Nanobody replacements against a Pseudomonas phage tail terminator-like protein

The nanobody covers a patch of its target, a phage tail terminator-like protein from Pseudomonas, where two helical stretches meet a strand and its adjoining loops. The surface mixes hydrophobic side chains, polar groups and exposed backbone. All structures and binding outcomes here come from computation, and nothing has been measured.

Target sequence: MSQALIKRAFEAALEVYANDKALPVAYPGQAFERPSGMYLSCHAIPALTDSLTLEGDHRLYSGTFQINVIFPAGDGTGDGDEIAQELADHFPLNARFGAVGVQVMTPMSIVAPIITDGLISIPASFSYRLDTN

Starting nanobody sequence: QVQLVESGGGLVQAGGSLRLSCAASGRTDSIFSMGWFRQAPGKERESVAAIVLRSGIAHYADSVKGRFTISRDNSKNTVYLQMNSLKPEDTAVYYCAASQLFFGYYASEYDYWGQGTQVTVSS

Here is the predicted structure of the unmutated complex.
Amino acid sequence: MSQALIKRAFEAALEVYANDKALPVAYPGQAFERPSGMYLSCHAIPALTDSLTLEGDHRLYSGTFQINVIFPAGDGTGDGDEIAQELADHFPLNARFGAVGVQVMTPMSIVAPIITDGLISIPASFSYRLDTN
Amino acid sequence: QVQLVESGGGLVQAGGSLRLSCAASGRTDSIFSMGWFRQAPGKERESVAAIVLRSGIAHYADSVKGRFTISRDNSKNTVYLQMNSLKPEDTAVYYCAASQLFFGYYASEYDYWGQGTQVTVSS
């Protein structure tokens, strides 16, 4: 299923970045022990699947991949902002990922932090697209 | 349309060092990541290290972490593998590979391959 392959492709790319920075990642559906410091979470959010042919032999898969940079409140956001910007550089517009070749369609958007239960979360997301036959 | 040429292989004693080079030529504007793979006789080809050419972010197999370093010189379209603290288990043919993907984990994700260079580590 192409949405599962898309998810796998982006998660693999995120894992490479996260290992380089020694950051834990909470992947959807996996057991995760929250660390005392900074960590990442991620979600692939599929949009409607479409077809550009009457025969239905083409599929357009689109959606959003969101990464959250999560860290304790109280020390400002500077380290989190830096990680969010590096993630934007790691998923640049037009880059392709995985054997399926899923493409990043927008620059990563980094939006206002959310503060909940003593944690700051910086959401960062981009849109993606994959055409298949 | 991309050619890869490895160099720097050879015979070295255990504990020694070698530096492999891989020069890319041709349509190099179409490649965004490069890596090193190795294959010992009777074994499957395995990933050693990979690098995102734009950023320099690298990934390593667990067996080589802390001993091997991949780097790139984009002005020369060349990647390097610095191999330190070599062990007899590192003996293999080392292949350079390049991908049109921003990053590739698996051999199947690499589009272009070099001819390979032999590394032999004697005990």
């Amino acid at each position: 299923m192409s949405q599962a392959l898309i998810k796998r492709a982006f998660e693999a790319a995120l894992e490479v970045y996260a290992n380089d920075k020694a950051l834990p990642v909470a992947y959807p559906g996996q057991a995760f022990e929250r660390p005392s410091g900074m960590y990442l979470s991620c979600h692939a959010i599929p949009a409607l699947t479409d077809s550009l042919t009457l025969e239905g032999d083409h599929r357009l898969y689109s959606g959003t991949f969101q990464i959250n940079v999560i860290f304790p409140a109280g020390d400002g956001t500077g380290d989190g902002d830096e990680i969010a910007q590096e993630l934007a550089d790691h998923f640049p517009l037009n880059a392709r990922f995985g054997a399926v070749g899923v493409q990043v369609m927008t620059p990563m958007s980094i939006v206002a932090p959310i503060i909940t239960d003593g944690l700051i979360s910086i959401p960062a997301s981009f849109s993606y697209r994959l055409d298949t036959n | 349309q991309v050619q890869l040429v490895e160099s720097g292989g050879g015979l070295v004693q255990a504990g020694g060092s070698l530096r492999l080079s891989c020069a890319a030529s041709g349509r190099t504007d179409s490649i965004f990541s490069m890596g090193w793979f190795r294959q010992a006789p009777g074994k499957e080809r395995e990933s050693v290290a990979a690098i995102v050419l734009r950023s320099g972010i690298a990934h390593y197999a667990d067996s080589v972490k802390g001993r091997f370093t991949i780097s790139r010189d984009n002005s020369k379209n060349t990647v390097y593998l610095q191999m330190n603290s070599l062990k007899p288990e590192d003996t293999a043919v080392y292949y350079c590979a390049a991908s049109q993907l921003f990053f590739g984990y698996y051999a199947s994700e690499y589009d272009y391959w070099g001819q390979g260079t032999q590394v032999t580590v004697s005990s």

Numbering runs sequentially along each chain rather than following an antibody scheme. Initially, the nanobody's CDR2 loop sets Arg54 against target Pro92, and Ile57 against target Val16, Tyr17 and Asp20. From CDR3, Leu101, Phe102 and Glu109 meet the target between His90 and Ala99, while Phe103 and Tyr105 reach the helix carrying Val16. Each mutant is made from the working design, the best so far, and compared with it.

1. Problem: If I57K/F102K is introduced, what happens to binding? Solution: Predicted binding falls sharply. Besides Ile57, this replaces CDR3's Phe102, which lies against target His90, Pro92, Ala95 and Phe97 and forms a backbone-to-backbone hydrogen bond with Arg96. The mutant cannot be placed reliably. Charged lysines probably suit these largely hydrophobic contacts poorly, though neither can be blamed alone.

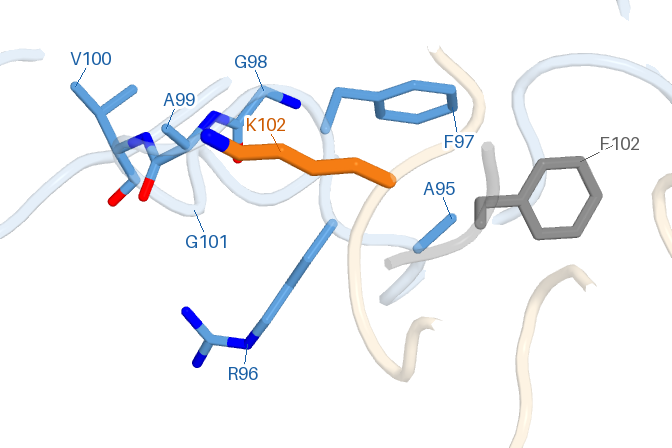
F102K laid onto the earlier pose near target Ala95, Arg96 and Phe97, with the old side chain gray, the new one orange and target residues blue. The close-ups each come from a single predicted structure, whose polar contacts are dashed; the text follows the consensus of the predictions, so the two can differ.

2. Problem: Verdict on A58V? Solution: Strongly detrimental, by prediction. Ala58 in CDR2 has no consistent contact with the target, yet valine leaves the binding mode uncertain. Contacts do not explain this; the branched side chain may disturb the loop beside Ile57.

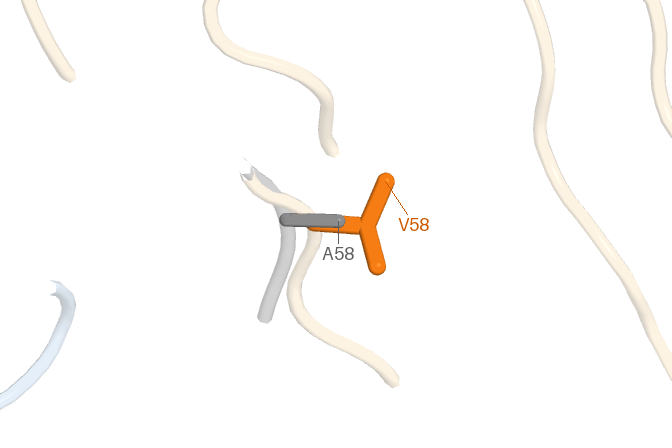
A58V, with no target residue close enough to draw.

3. Problem: Does V52I make a better or a worse binder? Solution: A much better one in the model, and it becomes the working design. Valine and isoleucine at this CDR2 position both just graze target His90, while the nanobody's Glu109 gains contact with target Gly98. That hardly explains so large a gain, but the extra methyl group may help seat the binding loops.

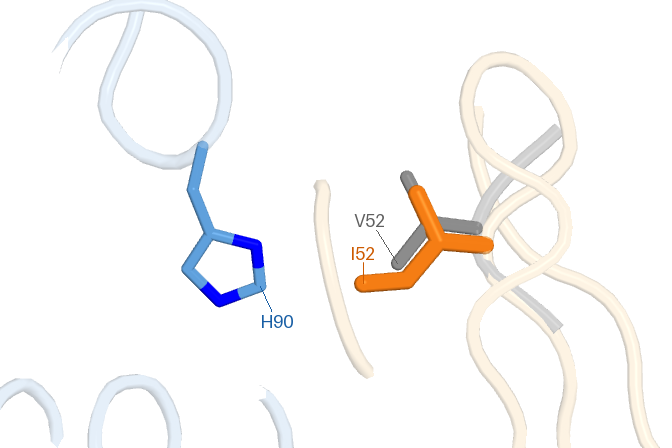
V52I beside target His90.

4. Problem: Which binds more tightly, the I57R/F102H mutant or the working design? Solution: The working design is predicted to. Ile57 now rests against target Val16 and Asp20; arginine trades Val16 for Tyr17 and forms a salt bridge with Asp20. His102 keeps the contacts with target Pro92, Ala95, Arg96 and Phe97 and hydrogen-bonds to the His90 backbone. The new polar bonds may not repay the lost hydrophobic surface, but the two effects cannot be separated.

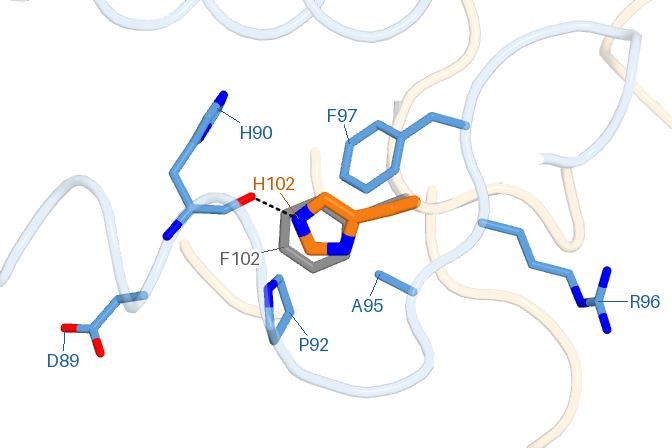
F102H among target His90, Pro92, Ala95, Arg96 and Phe97.

5. Problem: What does I57V do to binding? Solution: Computed binding drops steeply. Valine keeps isoleucine's branching but is a carbon shorter, and no dependable complex emerges. CDR2 may need isoleucine's reach to settle against target Val16 and Asp20.

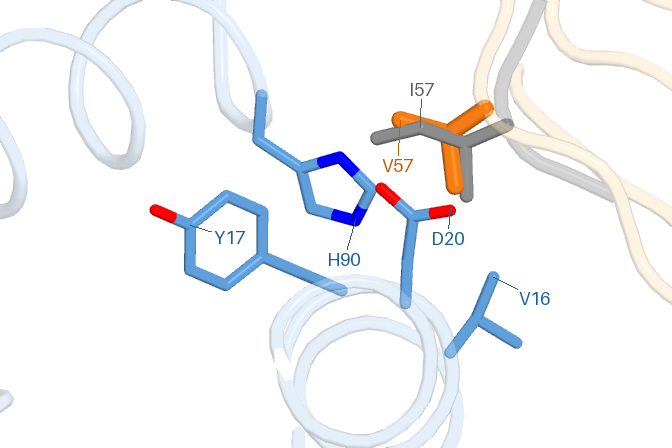
I57V near target Val16, Tyr17 and Asp20.

6. Problem: What is the verdict on E109Q? Solution: Detrimental, as modelled. Glu109 in CDR3 lies along target Gly98 and Ala99 and hydrogen-bonds to the Ala99 backbone. Glutamine still touches Ala99 but loses the bond and Gly98, while the nanobody's Arg54 regains contact with target Pro92. A neutral amide is a weaker hydrogen-bond acceptor than a carboxylate, which may account for the loss.

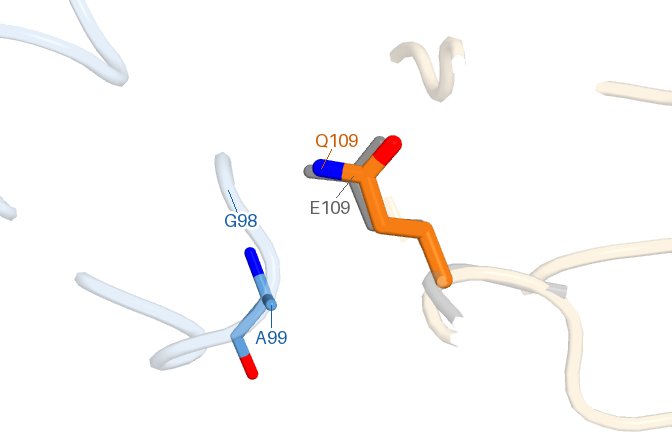
E109Q beside target Gly98 and Ala99.

7. Problem: Is the binder better or worse with I57L/Q100Y? Solution: Far worse, according to the prediction. Leucine moves the branch point of the side chain facing target Val16 and Asp20, and tyrosine adds a ring in CDR3, where Gln100 makes no lasting target contact. The model finds no trustworthy placement, and either change in shape could be responsible.

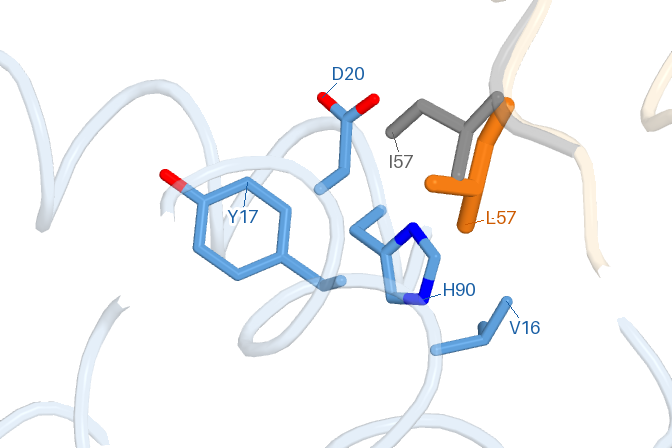
I57L laid onto the earlier pose near target Val16, Tyr17 and Asp20.

8. Problem: Between the F102L/E109V mutant and the working design, which holds the target more tightly? Solution: The working design, by a wide predicted margin. Leucine removes the aromatic ring beside target Pro92 and Phe97, and valine removes the carboxylate bonded to the target's Ala99 backbone. The complex becomes uncertain, and both CDR3 losses may contribute.

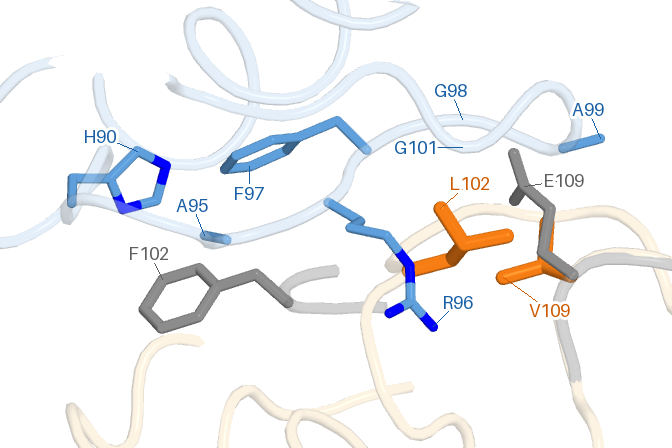
F102L/E109V laid onto the earlier pose near target His90, Phe97, Gly98 and Ala99.

9. Problem: How does binding respond to E109F? Solution: It is expected to decrease greatly, with no clear binding mode remaining. Phenylalanine offers more hydrophobic surface than glutamate, but its ring cannot replace the hydrogen bond to target Ala99. This loop seems to favor a polar partner.

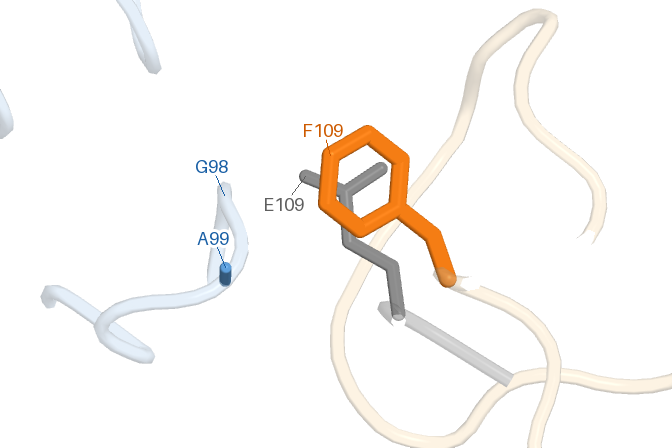
E109F near target Gly98 and Ala99.

10. Problem: And the verdict on E109D? Solution: Detrimental in the prediction. Aspartate keeps the charge and the hydrogen bond to the target's Ala99 backbone, but no longer nestles against Gly98 and Ala99. Glutamate's extra methylene apparently lets it bond and pack at once.

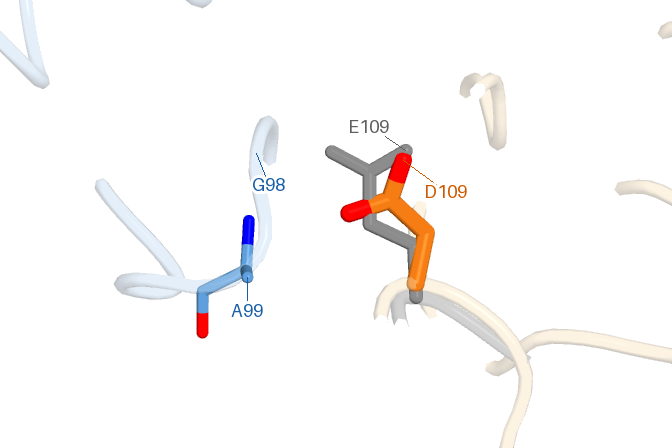
E109D beside target Gly98 and Ala99.

11. Problem: Would E109L give a better or a worse binder? Solution: A much worse predicted binder. Leucine is close to glutamate in size but offers the target's Ala99 backbone no side-chain acceptor, and the mutant has no convincing placement. Similar bulk alone appears insufficient.

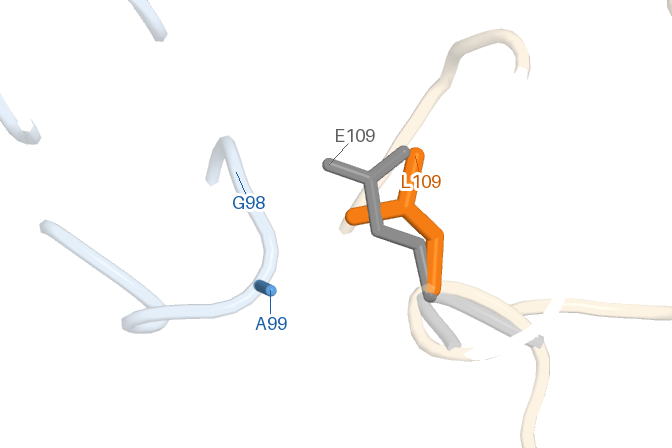
E109L laid onto the earlier pose near target Gly98 and Ala99.

12. Problem: Which is the tighter binder, the I57P mutant or the working design? Solution: The computation heavily favors the working design. Proline shortens the side chain that meets target Val16 and Asp20, removes a backbone NH and constrains CDR2. Any of these could explain why its position on the target is unresolved.

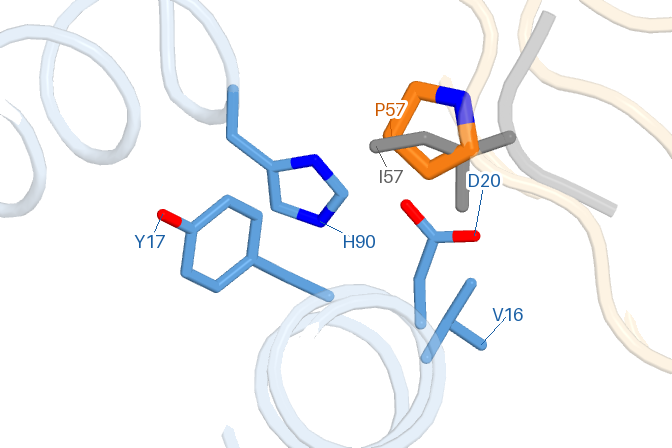
I57P near target Val16, Tyr17 and Asp20.

13. Problem: With F103Y in place, what happens to binding? Solution: Modelled binding decreases. Either ring at this CDR3 position leans on target Val16. Elsewhere, the nanobody's Glu109 loses target Gly98 and its Arg54 picks up target Pro92. The added hydroxyl may be awkward against a hydrophobic patch and nudge the loops.

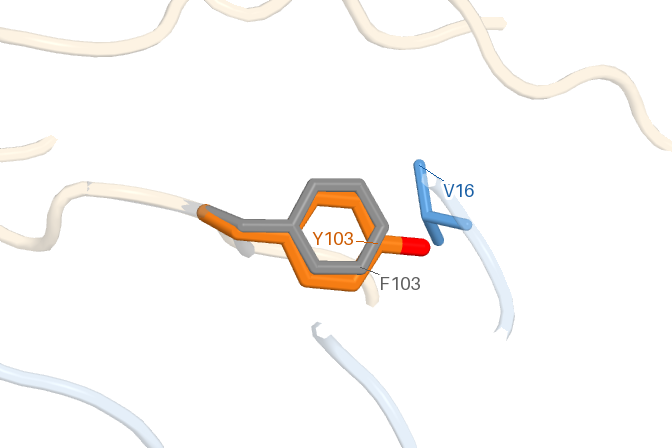
F103Y beside target Val16.

14. Problem: Verdict on Q100E/F102W? Solution: Beneficial by prediction, and both CDR3 replacements join V52I in the working design. Trp102 preserves the contacts with target Pro92, Ala95 and Phe97 and the backbone bond with Arg96, and adds a hydrogen bond to the His90 backbone. Indole combines a broad hydrophobic face with an NH donor, which plausibly suits this site. Glu100, like glutamine before it, makes no persistent target contact, but neither replacement is tested alone, so the credit cannot be assigned.

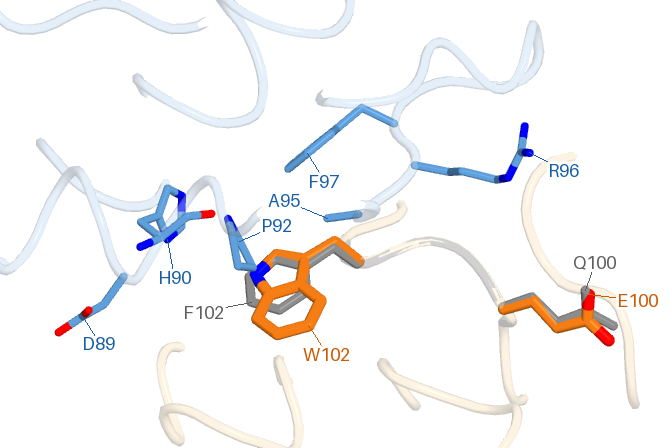
Q100E/F102W with target His90, Pro92, Ala95, Arg96 and Phe97.

15. Problem: Does I52L/I57L leave the binder better or worse? Solution: Much worse, as computed. Leu52 only brushes target His90, as isoleucine does. Ile57 at this stage touches just target Asp20, and Leu57 adds Tyr17, but the nanobody shifts on the target. The contacts alone do not explain the drop; altered branching at either site may reshape CDR2.

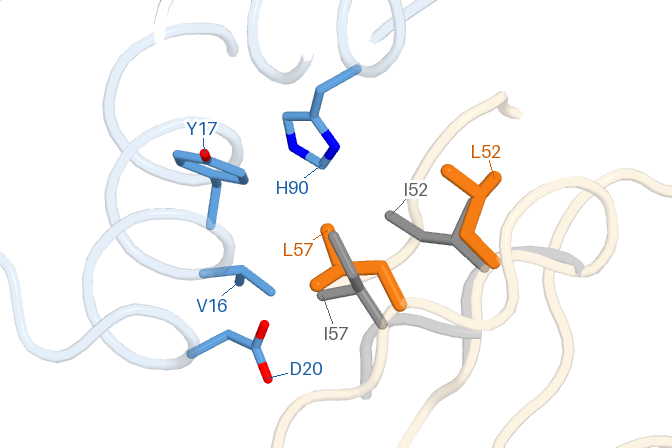
I52L/I57L near target Val16, Tyr17, Asp20 and His90.

16. Problem: With Glu100 and Trp102 present, which binds more tightly, the E109D mutant or the working design? Solution: The working design has the stronger predicted binding. Aspartate again keeps the hydrogen bond to target Ala99 while giving up the close fit along Gly98 and Ala99, suggesting that length matters in this background too.

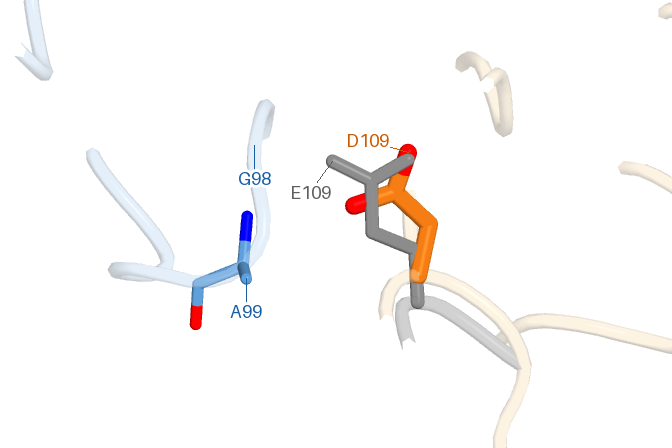
E109D next to target Gly98 and Ala99.

17. Problem: What becomes of binding with E109P? Solution: It is predicted to weaken drastically, and no credible complex is found. Proline cannot reproduce glutamate's hydrogen bond to target Ala99, and its ring may also distort CDR3.

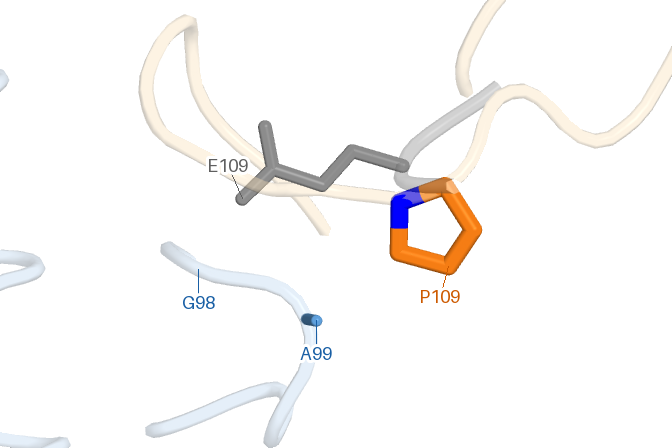
E109P laid onto the earlier pose near target Gly98 and Ala99.

The best design overall carries V52I/Q100E/F102W. It is predicted to bind far better than the starting nanobody, and its interface is modelled with confidence.

Final nanobody sequence: QVQLVESGGGLVQAGGSLRLSCAASGRTDSIFSMGWFRQAPGKERESVAAIILRSGIAHYADSVKGRFTISRDNSKNTVYLQMNSLKPEDTAVYYCAASELWFGYYASEYDYWGQGTQVTVSS

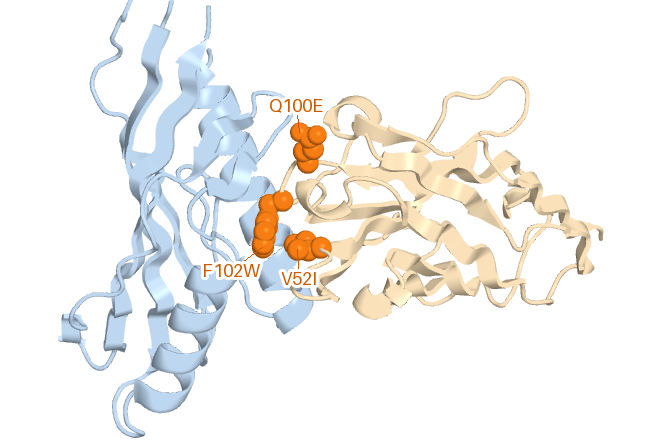
The whole final complex, with the target pale blue, the nanobody pale orange and side chains that differ from the start as orange spheres.

For this target, the predictions favor a CDR3 that combines hydrophobic cover with hydrogen bonds to exposed backbone. Nanobody position 102 suits an aromatic ring against target Pro92, Ala95 and Phe97, with its backbone bonded to Arg96. The best design has tryptophan there, also bonding to target His90, accompanied by Glu100. Position 109 calls for glutamate, which has both the acceptor and the reach for target Gly98 and Ala99. Position 103 prefers phenylalanine to tyrosine against target Ala12, Ala13 and Val16. Leu101, never varied, covers target Arg96, Phe97 and Gly98.

In the nanobody's CDR2, the predictions favor isoleucine at 52, despite its marginal contact, and at 57, beside target Asp20, with alanine kept at 58. His59, also never varied, meets target Val16.

They argue against shortening or neutralizing nanobody Glu109, especially with hydrophobic residues or proline, and against valine at 57 or 58 and proline at 57. Lysine, arginine or leucine at 57, leucine at 52, tyrosine at 100, and lysine, histidine or leucine at 102 appear only in double mutants with weaker predicted binding, so the case against each is less certain.